# Minibinder variants against a DUF1822 family protein

The target was a DUF1822 family protein from Cyanophyceae.

Target sequence: MIDSTEQDLTLPVPLTLQAHYAALLFYQQHADARKAKQVYLNTLAVSAVRAYLSWLGIASDLQASDSWNPTLQALADIADLDIPGQGKLECRPVLPEATACYVAPETWSNRIGYIAVLLDADLKTATLLGFVPSVDTEELPLEQLQPVATLLDMLKPQPQPQQDKELVNLSHWAQGIFTTGWRAVEELLEPQPVVSFRSLELASNLKPSVTTRGKILELVPRSLSHQVVLLVGLIPNNSLQLDIWIKLAPTNCGSYLPEDLEIKVLDEHGVAVMQAQSRQTDMLQLQFQGVIGEQFSIELGLNDINLVETFVI

Starting minibinder: LRELELIFLDRAVLILMDDDGYRYVIEADTENILVERIAPTRFAVYSFDTGRLLREVTKNNNPPV

Backbone model:
Amino acid sequence: MIDSTEQDLTLPVPLTLQAHYAALLFYQQHADARKAKQVYLNTLAVSAVRAYLSWLGIASDLQASDSWNPTLQALADIADLDIPGQGKLECRPVLPEATACYVAPETWSNRIGYIAVLLDADLKTATLLGFVPSVDTEELPLEQLQPVATLLDMLKPQPQPQQDKELVNLSHWAQGIFTTGWRAVEELLEPQPVVSFRSLELASNLKPSVTTRGKILELVPRSLSHQVVLLVGLIPNNSLQLDIWIKLAPTNCGSYLPEDLEIKVLDEHGVAVMQAQSRQTDMLQLQFQGVIGEQFSIELGLNDINLVETFVI
Amino acid sequence: LRELELIFLDRAVLILMDDDGYRYVIEADTENILVERIAPTRFAVYSFDTGRLLREVTKNNNPPV
Repeated sequence: MIDSTEQDLTLPVPLTLQAHYAALLFYQQHADARKAKQVYLNTLAVSAVRAYLSWLGIASDLQASDSWNPTLQALADIADLDIPGQGKLECRPVLPEATACYVAPETWSNRIGYIAVLLDADLKTATLLGFVPSVDTEELPLEQLQPVATLLDMLKPQPQPQQDKELVNLSHWAQGIFTTGWRAVEELLEPQPVVSFRSLELASNLKPSVTTRGKILELVPRSLSHQVVLLVGLIPNNSLQLDIWIKLAPTNCGSYLPEDLEIKVLDEHGVAVMQAQSRQTDMLQLQFQGVIGEQFSIELGLNDINLVETFVI
Repeated sequence: LRELELIFLDRAVLILMDDDGYRYVIEADTENILVERIAPTRFAVYSFDTGRLLREVTKNNNPPV
């Protein structure tokens, strides 16, 4: 069979462990097996388009996307991805051997376009097959798709707002709803190292994180030696509290954090409740509890440069 | 914000505050440590590699910064 021509048109997009984790969390919220499978595949398709657009510098907003809402997932077959200032893209999953892409009637309006996303048989990669600006049928033949470049001509790269201090909502992370700019650990760092405790009493206090996301922070623009990875992880506790851990690590394996880097955890009144300063440090980790609805900030300081990330629990 | 758990590798300084604003300074010089808040004004310092309790830090034995 001659299927190789489609790889000449688009690059494959990996379906990451984080994408599968989000899909699994949404899947588990639906008792009907058909709906749960629909949600799983839709979530993978949306994730693939978001990753592709992110590589091209085009911002997207999962929190504004109806497809990232379990209640709306139950009511409709939707796979939209919100593009701030431009509208919603519909990201329709296509399985191997299909000749058409299913587009549910509830999505035929309020979309700037429709992208067919081929999910490979092993669900390890996705391929964006093409795009149409509108649909009026449930079965979109794949031969009618326009090249993805047509979509890119419609979209303008949006510069990321500098110093836009939007809140990162950690309660959404607990539900698999992630904030723009926060990526899976596997995309940021090599897998390593496992914490090695021999004390069972100490180990019982180190619960496995349910959700971990990270962000590369540039303390000096375009300086790789001044990049750090900020990781934030959630540890299940009870219905009113989340245990939170924060880790700083260098982007290069085997390197130290920048010397004299300060990290402060600030409460909602701006008071530093804990603070650490690196020396010849290859990793720092802080852990604390917070109540749902409480705000906190992480402040990184190096010389005259301060970066702040603000969260609500 | 309550419980704290830290991992330090050589030559790191941790500063913690209690509800009254008192500052506790904990240094890791020669080995990685794990710090746990075991009471509002008391912290246990463990060796990260072995899990052995190295010391406890309280107001009475905390050197001023």

All structures and binding effects described here were computed rather than measured.

## Binder strands and loops

The first variant combined Ile15Val, in binder strand 2, with Phe48Met, in a loop. Neither original residue had assignable contacts, because the starting design, the initial incumbent, could not be placed reliably on the target. The pair was flagged as making little difference to predicted affinity. Val15 lay against target Gln275 and shared a backbone hydrogen bond with it, while Met48 found no consistent partner.

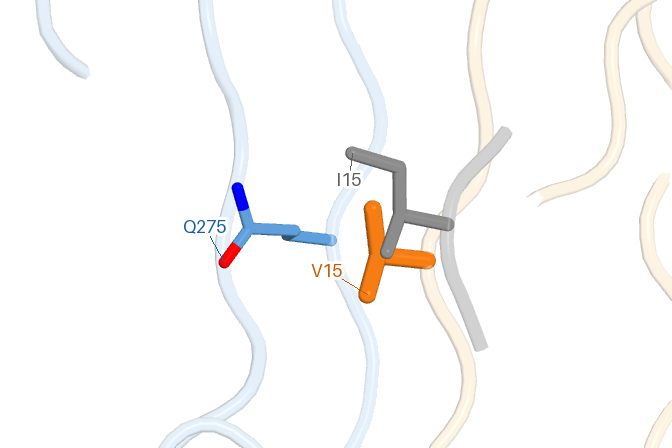
Ile15Val beside target Gln275, with the old side chain in gray, the new one in orange and the target residue in blue. Only one of the repeated predictions is pictured each time, with dashes for its possible hydrogen bonds; the text follows the consensus of the predictions, so the two can differ.

Phe48Tyr added a hydroxyl to the same loop residue. The computed call was no difference. The binding mode stayed uncertain, and neither variant at position 48 suggested an important role for it.

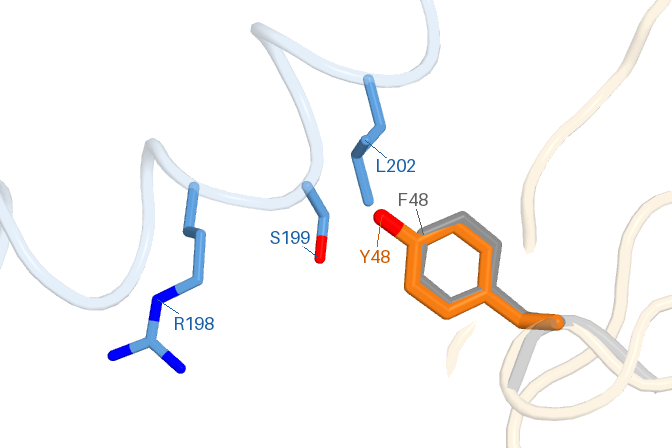
Phe48Tyr with target Arg198, Ser199 and Leu202, the old binder superposed on the new pose.

Arg2Met removed a positive charge from strand 1, at a position with no established partners. The predicted verdict was neutral. The binder again lacked a settled position, although the result suggested that this charge was dispensable.

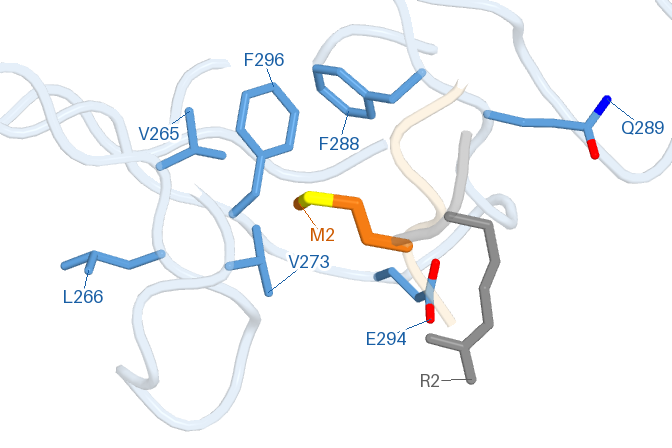
Arg2Met near target Val273, Phe288, Gln289 and Glu294, with the old binder overlaid on the new pose.

Arg2Val was paired with Tyr46Gln, in strand 5, where contacts were likewise undefined. This variant gave a predicted loss of affinity. No dependable arrangement emerged to explain it, and the loss could not be assigned to either replacement.

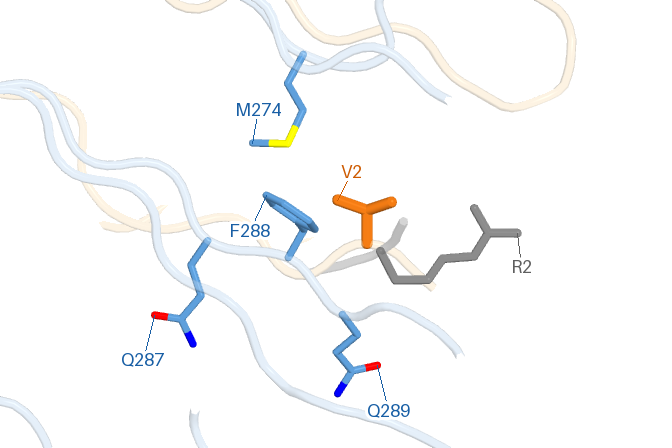
Arg2Val with target Met274, Gln287, Phe288 and Gln289.

Ala12Gln lengthened a small strand 2 side chain whose target neighbors were unknown. Built from the incumbent, it was predicted to be the weaker binder. Its placement was also unresolved, so a shortage of room for glutamine remained a conjecture.

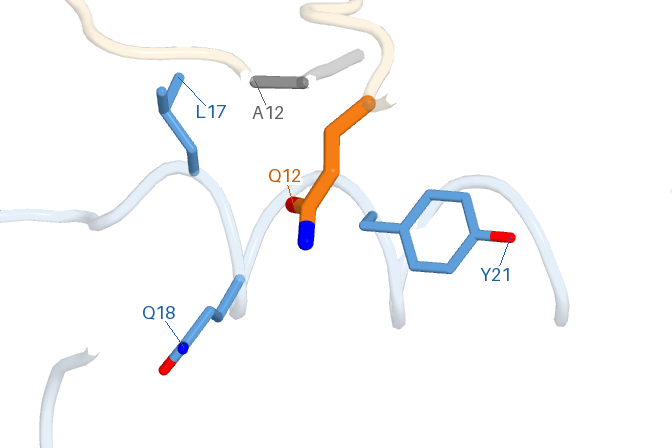
Ala12Gln with target Leu17, Gln18 and Tyr21, the old binder superposed on the new pose.

Val13Glu put an acid at the next strand 2 position, also without defined contacts. Once it was made, the binder was expected to grip the target about as tightly as the incumbent did. Glu13 formed a backbone hydrogen bond with target Gln277 and rested against Arg279. Any attraction to that arginine may have been offset by losing valine, which favors strands.

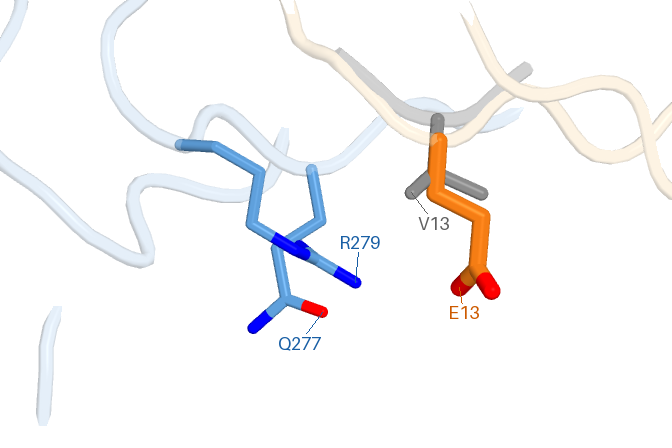
Val13Glu beside target Gln277 and Arg279, with the old binder overlaid on the new pose.

## Binder strand 1 and the adjoining loop

Glu5Asp shortened an acidic strand 1 side chain that had no assigned partner in the starting design, still the incumbent. It was flagged for a possible loss of predicted affinity. No reliable contacts accounted for this, although aspartate generally suits strands less well than glutamate.

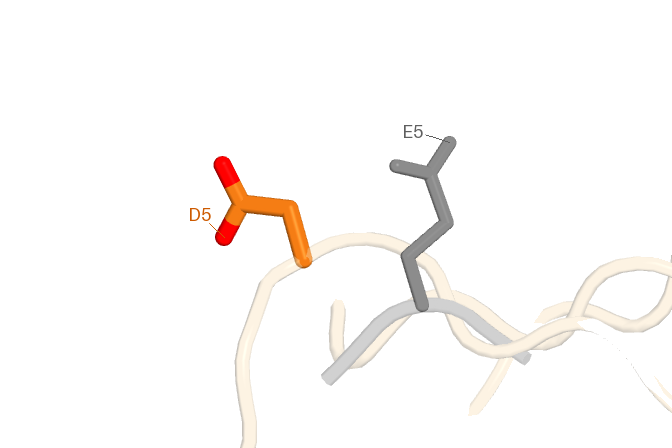
Glu5Asp, with the old binder superposed on the new pose and no target residue near enough to draw.

Leu6Ala and Phe8Val together reduced two hydrophobic side chains in strand 1, neither with known contacts. The computed call was far better, and this variant became the incumbent. The binder now had a defined position, with Val8 against target Leu284 and Ala6 only grazing Met274, Gln285 and Leu286. Less bulk plausibly let strand 1 settle alongside the target strand, but the two contributions were not separated.

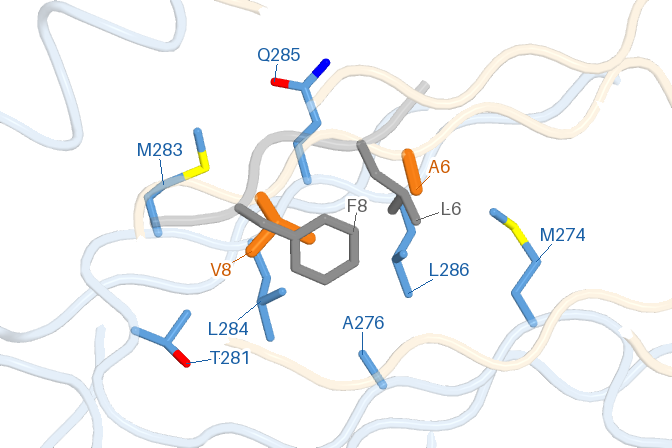
Leu6Ala and Phe8Val with target Met274, Ala276, Leu284, Gln285 and Leu286.

Asp10Gly altered the loop between strands 1 and 2, where the aspartate had touched target Gln280 and sat close to the similarly charged Asp282. The predicted verdict was a gain, and the replacement was carried forward. Gly10 made only glancing contact with target Gln280, Thr281 and Asp282. Relief of charge repulsion was a likely reason, and glycine's backbone freedom may also have eased the turn.

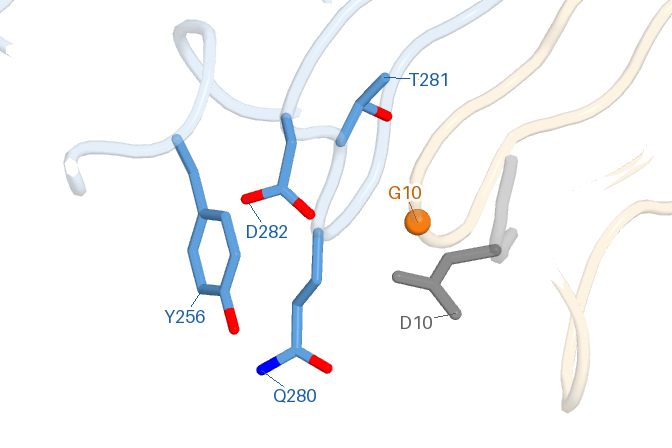
Asp10Gly with target Tyr256, Gln280, Thr281 and Asp282.

Arg2Lys and Leu9Val were made together in strand 1. In the incumbent, Arg2 shared a backbone hydrogen bond with target Gln289, while Leu9 bonded likewise to Asp282 and Met283 and leaned on the latter. The variant showed parity in predicted affinity and was not retained. These contacts all persisted, and Val9 also touched target Asp282. Both positions appeared to act mainly through the backbone, which would explain their tolerance of similar side chains.

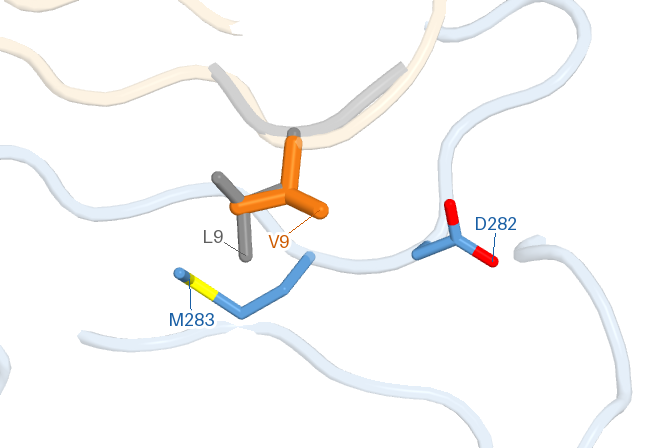
Leu9Val beside target Asp282 and Met283.

Glu3Pro replaced a residue near the start of strand 1 that had rested against target Gln289. Built from the incumbent, this variant was modelled as the stronger binder and took its place. Pro3 lay against target Val273 and Met274. Nearby, binder Leu1 gained contact with target Val273, and binder Leu4 left Met274 for Gln287, adding a backbone hydrogen bond there. The nonpolar ring probably suited this hydrophobic patch better than a carboxylate, and its rigidity may have helped align the strand.

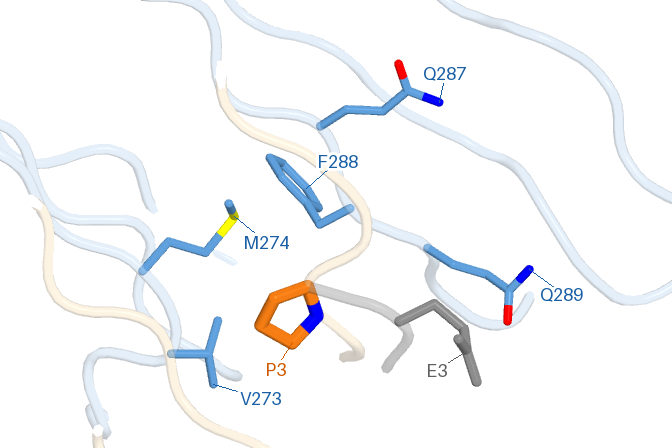
Glu3Pro with target Val273, Met274, Gln287, Phe288 and Gln289.

## The binder's N-terminus and both hairpin strands

Leu1Phe and Leu14Phe introduced aromatic rings at the N-terminus and in strand 2. Leu1 had nestled among target Asp267, Val273, Phe288, Glu294 and Phe296, its backbone hydrogen-bonded to Glu294, while Leu14 had touched Ala276. With both replacements made, the binder was expected to hold the target more loosely than the incumbent did. Phe1 reached target Val265 and Ile313 but lost Glu294, including the hydrogen bond, and Phe14 kept Ala276 and added Leu286. The lost bond or crowding by either ring may have outweighed the added hydrophobic contact.

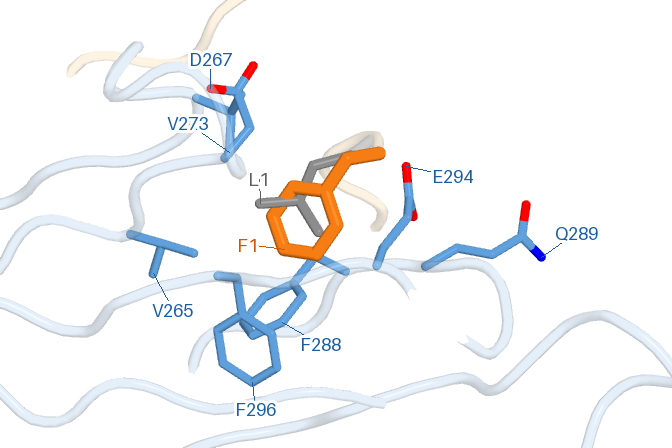
Leu1Phe among target Val265, Asp267, Val273, Phe288, Glu294 and Phe296, with the old binder overlaid on the new pose.

Glu5Leu was combined with Ala12Gly. Glu5 had paired through its backbone with target Gln287, and Ala12 had only brushed Gln277, Ser278, Arg279, Thr281 and Leu284. The pair was flagged as leaving predicted affinity about level, and the incumbent stood. Leu5 kept the backbone bond, Gly12 stayed in marginal contact, and binder Leu4 gained contact with target Asp243. Given the earlier variants, position 5 may have depended more on strand preference than on charge, and position 12 on small size.

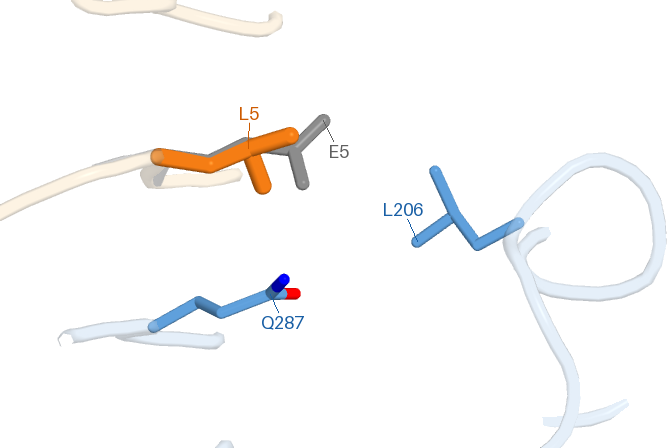
Glu5Leu with target Leu206 and Gln287.

Arg11His changed the start of strand 2. Arg11 had hydrogen-bonded through its backbone to target Arg279, Gln280 and Thr281, while its side chain lay along Gln280 and bonded to it. The computed call was no difference, so arginine was kept. His11 preserved the backbone bonds but lost the side-chain interactions with Gln280, suggesting that those contributed little.

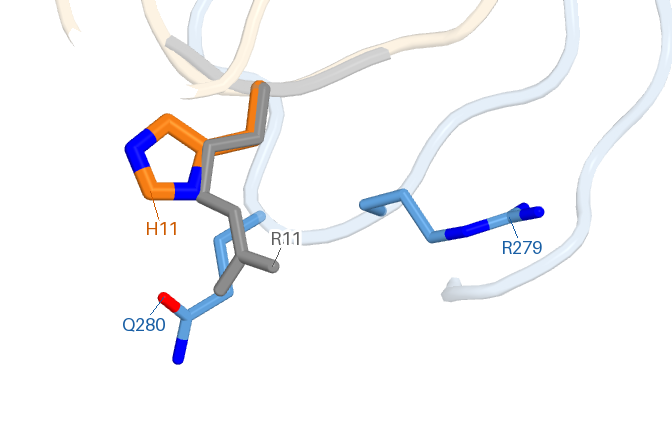
Arg11His beside target Arg279 and Gln280.

## The complete interface

The best design carried Glu3Pro, Leu6Ala, Phe8Val and Asp10Gly. It was predicted to bind far better than the starting design, through a confidently modelled interface.

Final minibinder: LRPLEAIVLGRAVLILMDDDGYRYVIEADTENILVERIAPTRFAVYSFDTGRLLREVTKNNNPPV

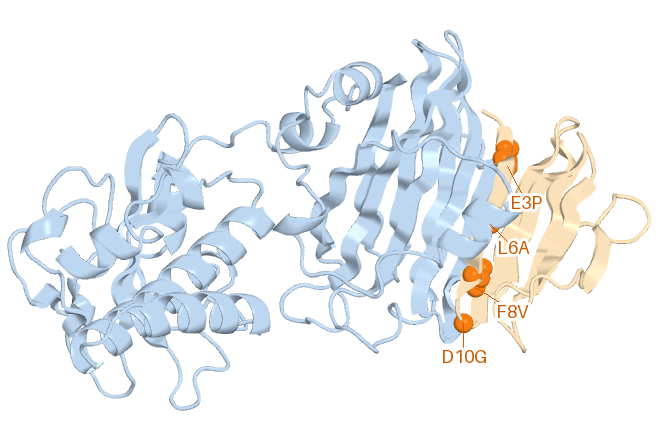
The final complex, with the target in pale blue, the binder in pale orange and the side chains that differ from the start as orange spheres.

The predictions favored a binder hairpin that paired, backbone to backbone, with two target strands. Binder residues 2, 4, 5, 7 and 9 bonded along target Asp282 to Gln289, and residues 11, 13, 15 and 17 along Val273 to Thr281. Several of these positions tolerated other side chains, although none of those variants improved predicted binding.

Among side chains, the predictions favored leucine at binder position 1, beside target Phe288 and Phe296, and proline at 3, against Val273 and Met274. They also favored compact alanine and valine at 6 and 8, tested only together, glycine at 10 and a small residue at 12. Binder Leu14, Leu16 and Met17 supplied further nonpolar contact with target Ala276, Met274 and Val273, respectively, though the last two binder positions were never varied.

The predictions disfavored an acid next to target Asp282, the bulky leucine and phenylalanine pair at binder positions 6 and 8, and phenylalanines at 1 and 14 together. On less certain structural grounds, they also disfavored aspartate at 5, glutamine at 12, and valine at 2 combined with glutamine at 46.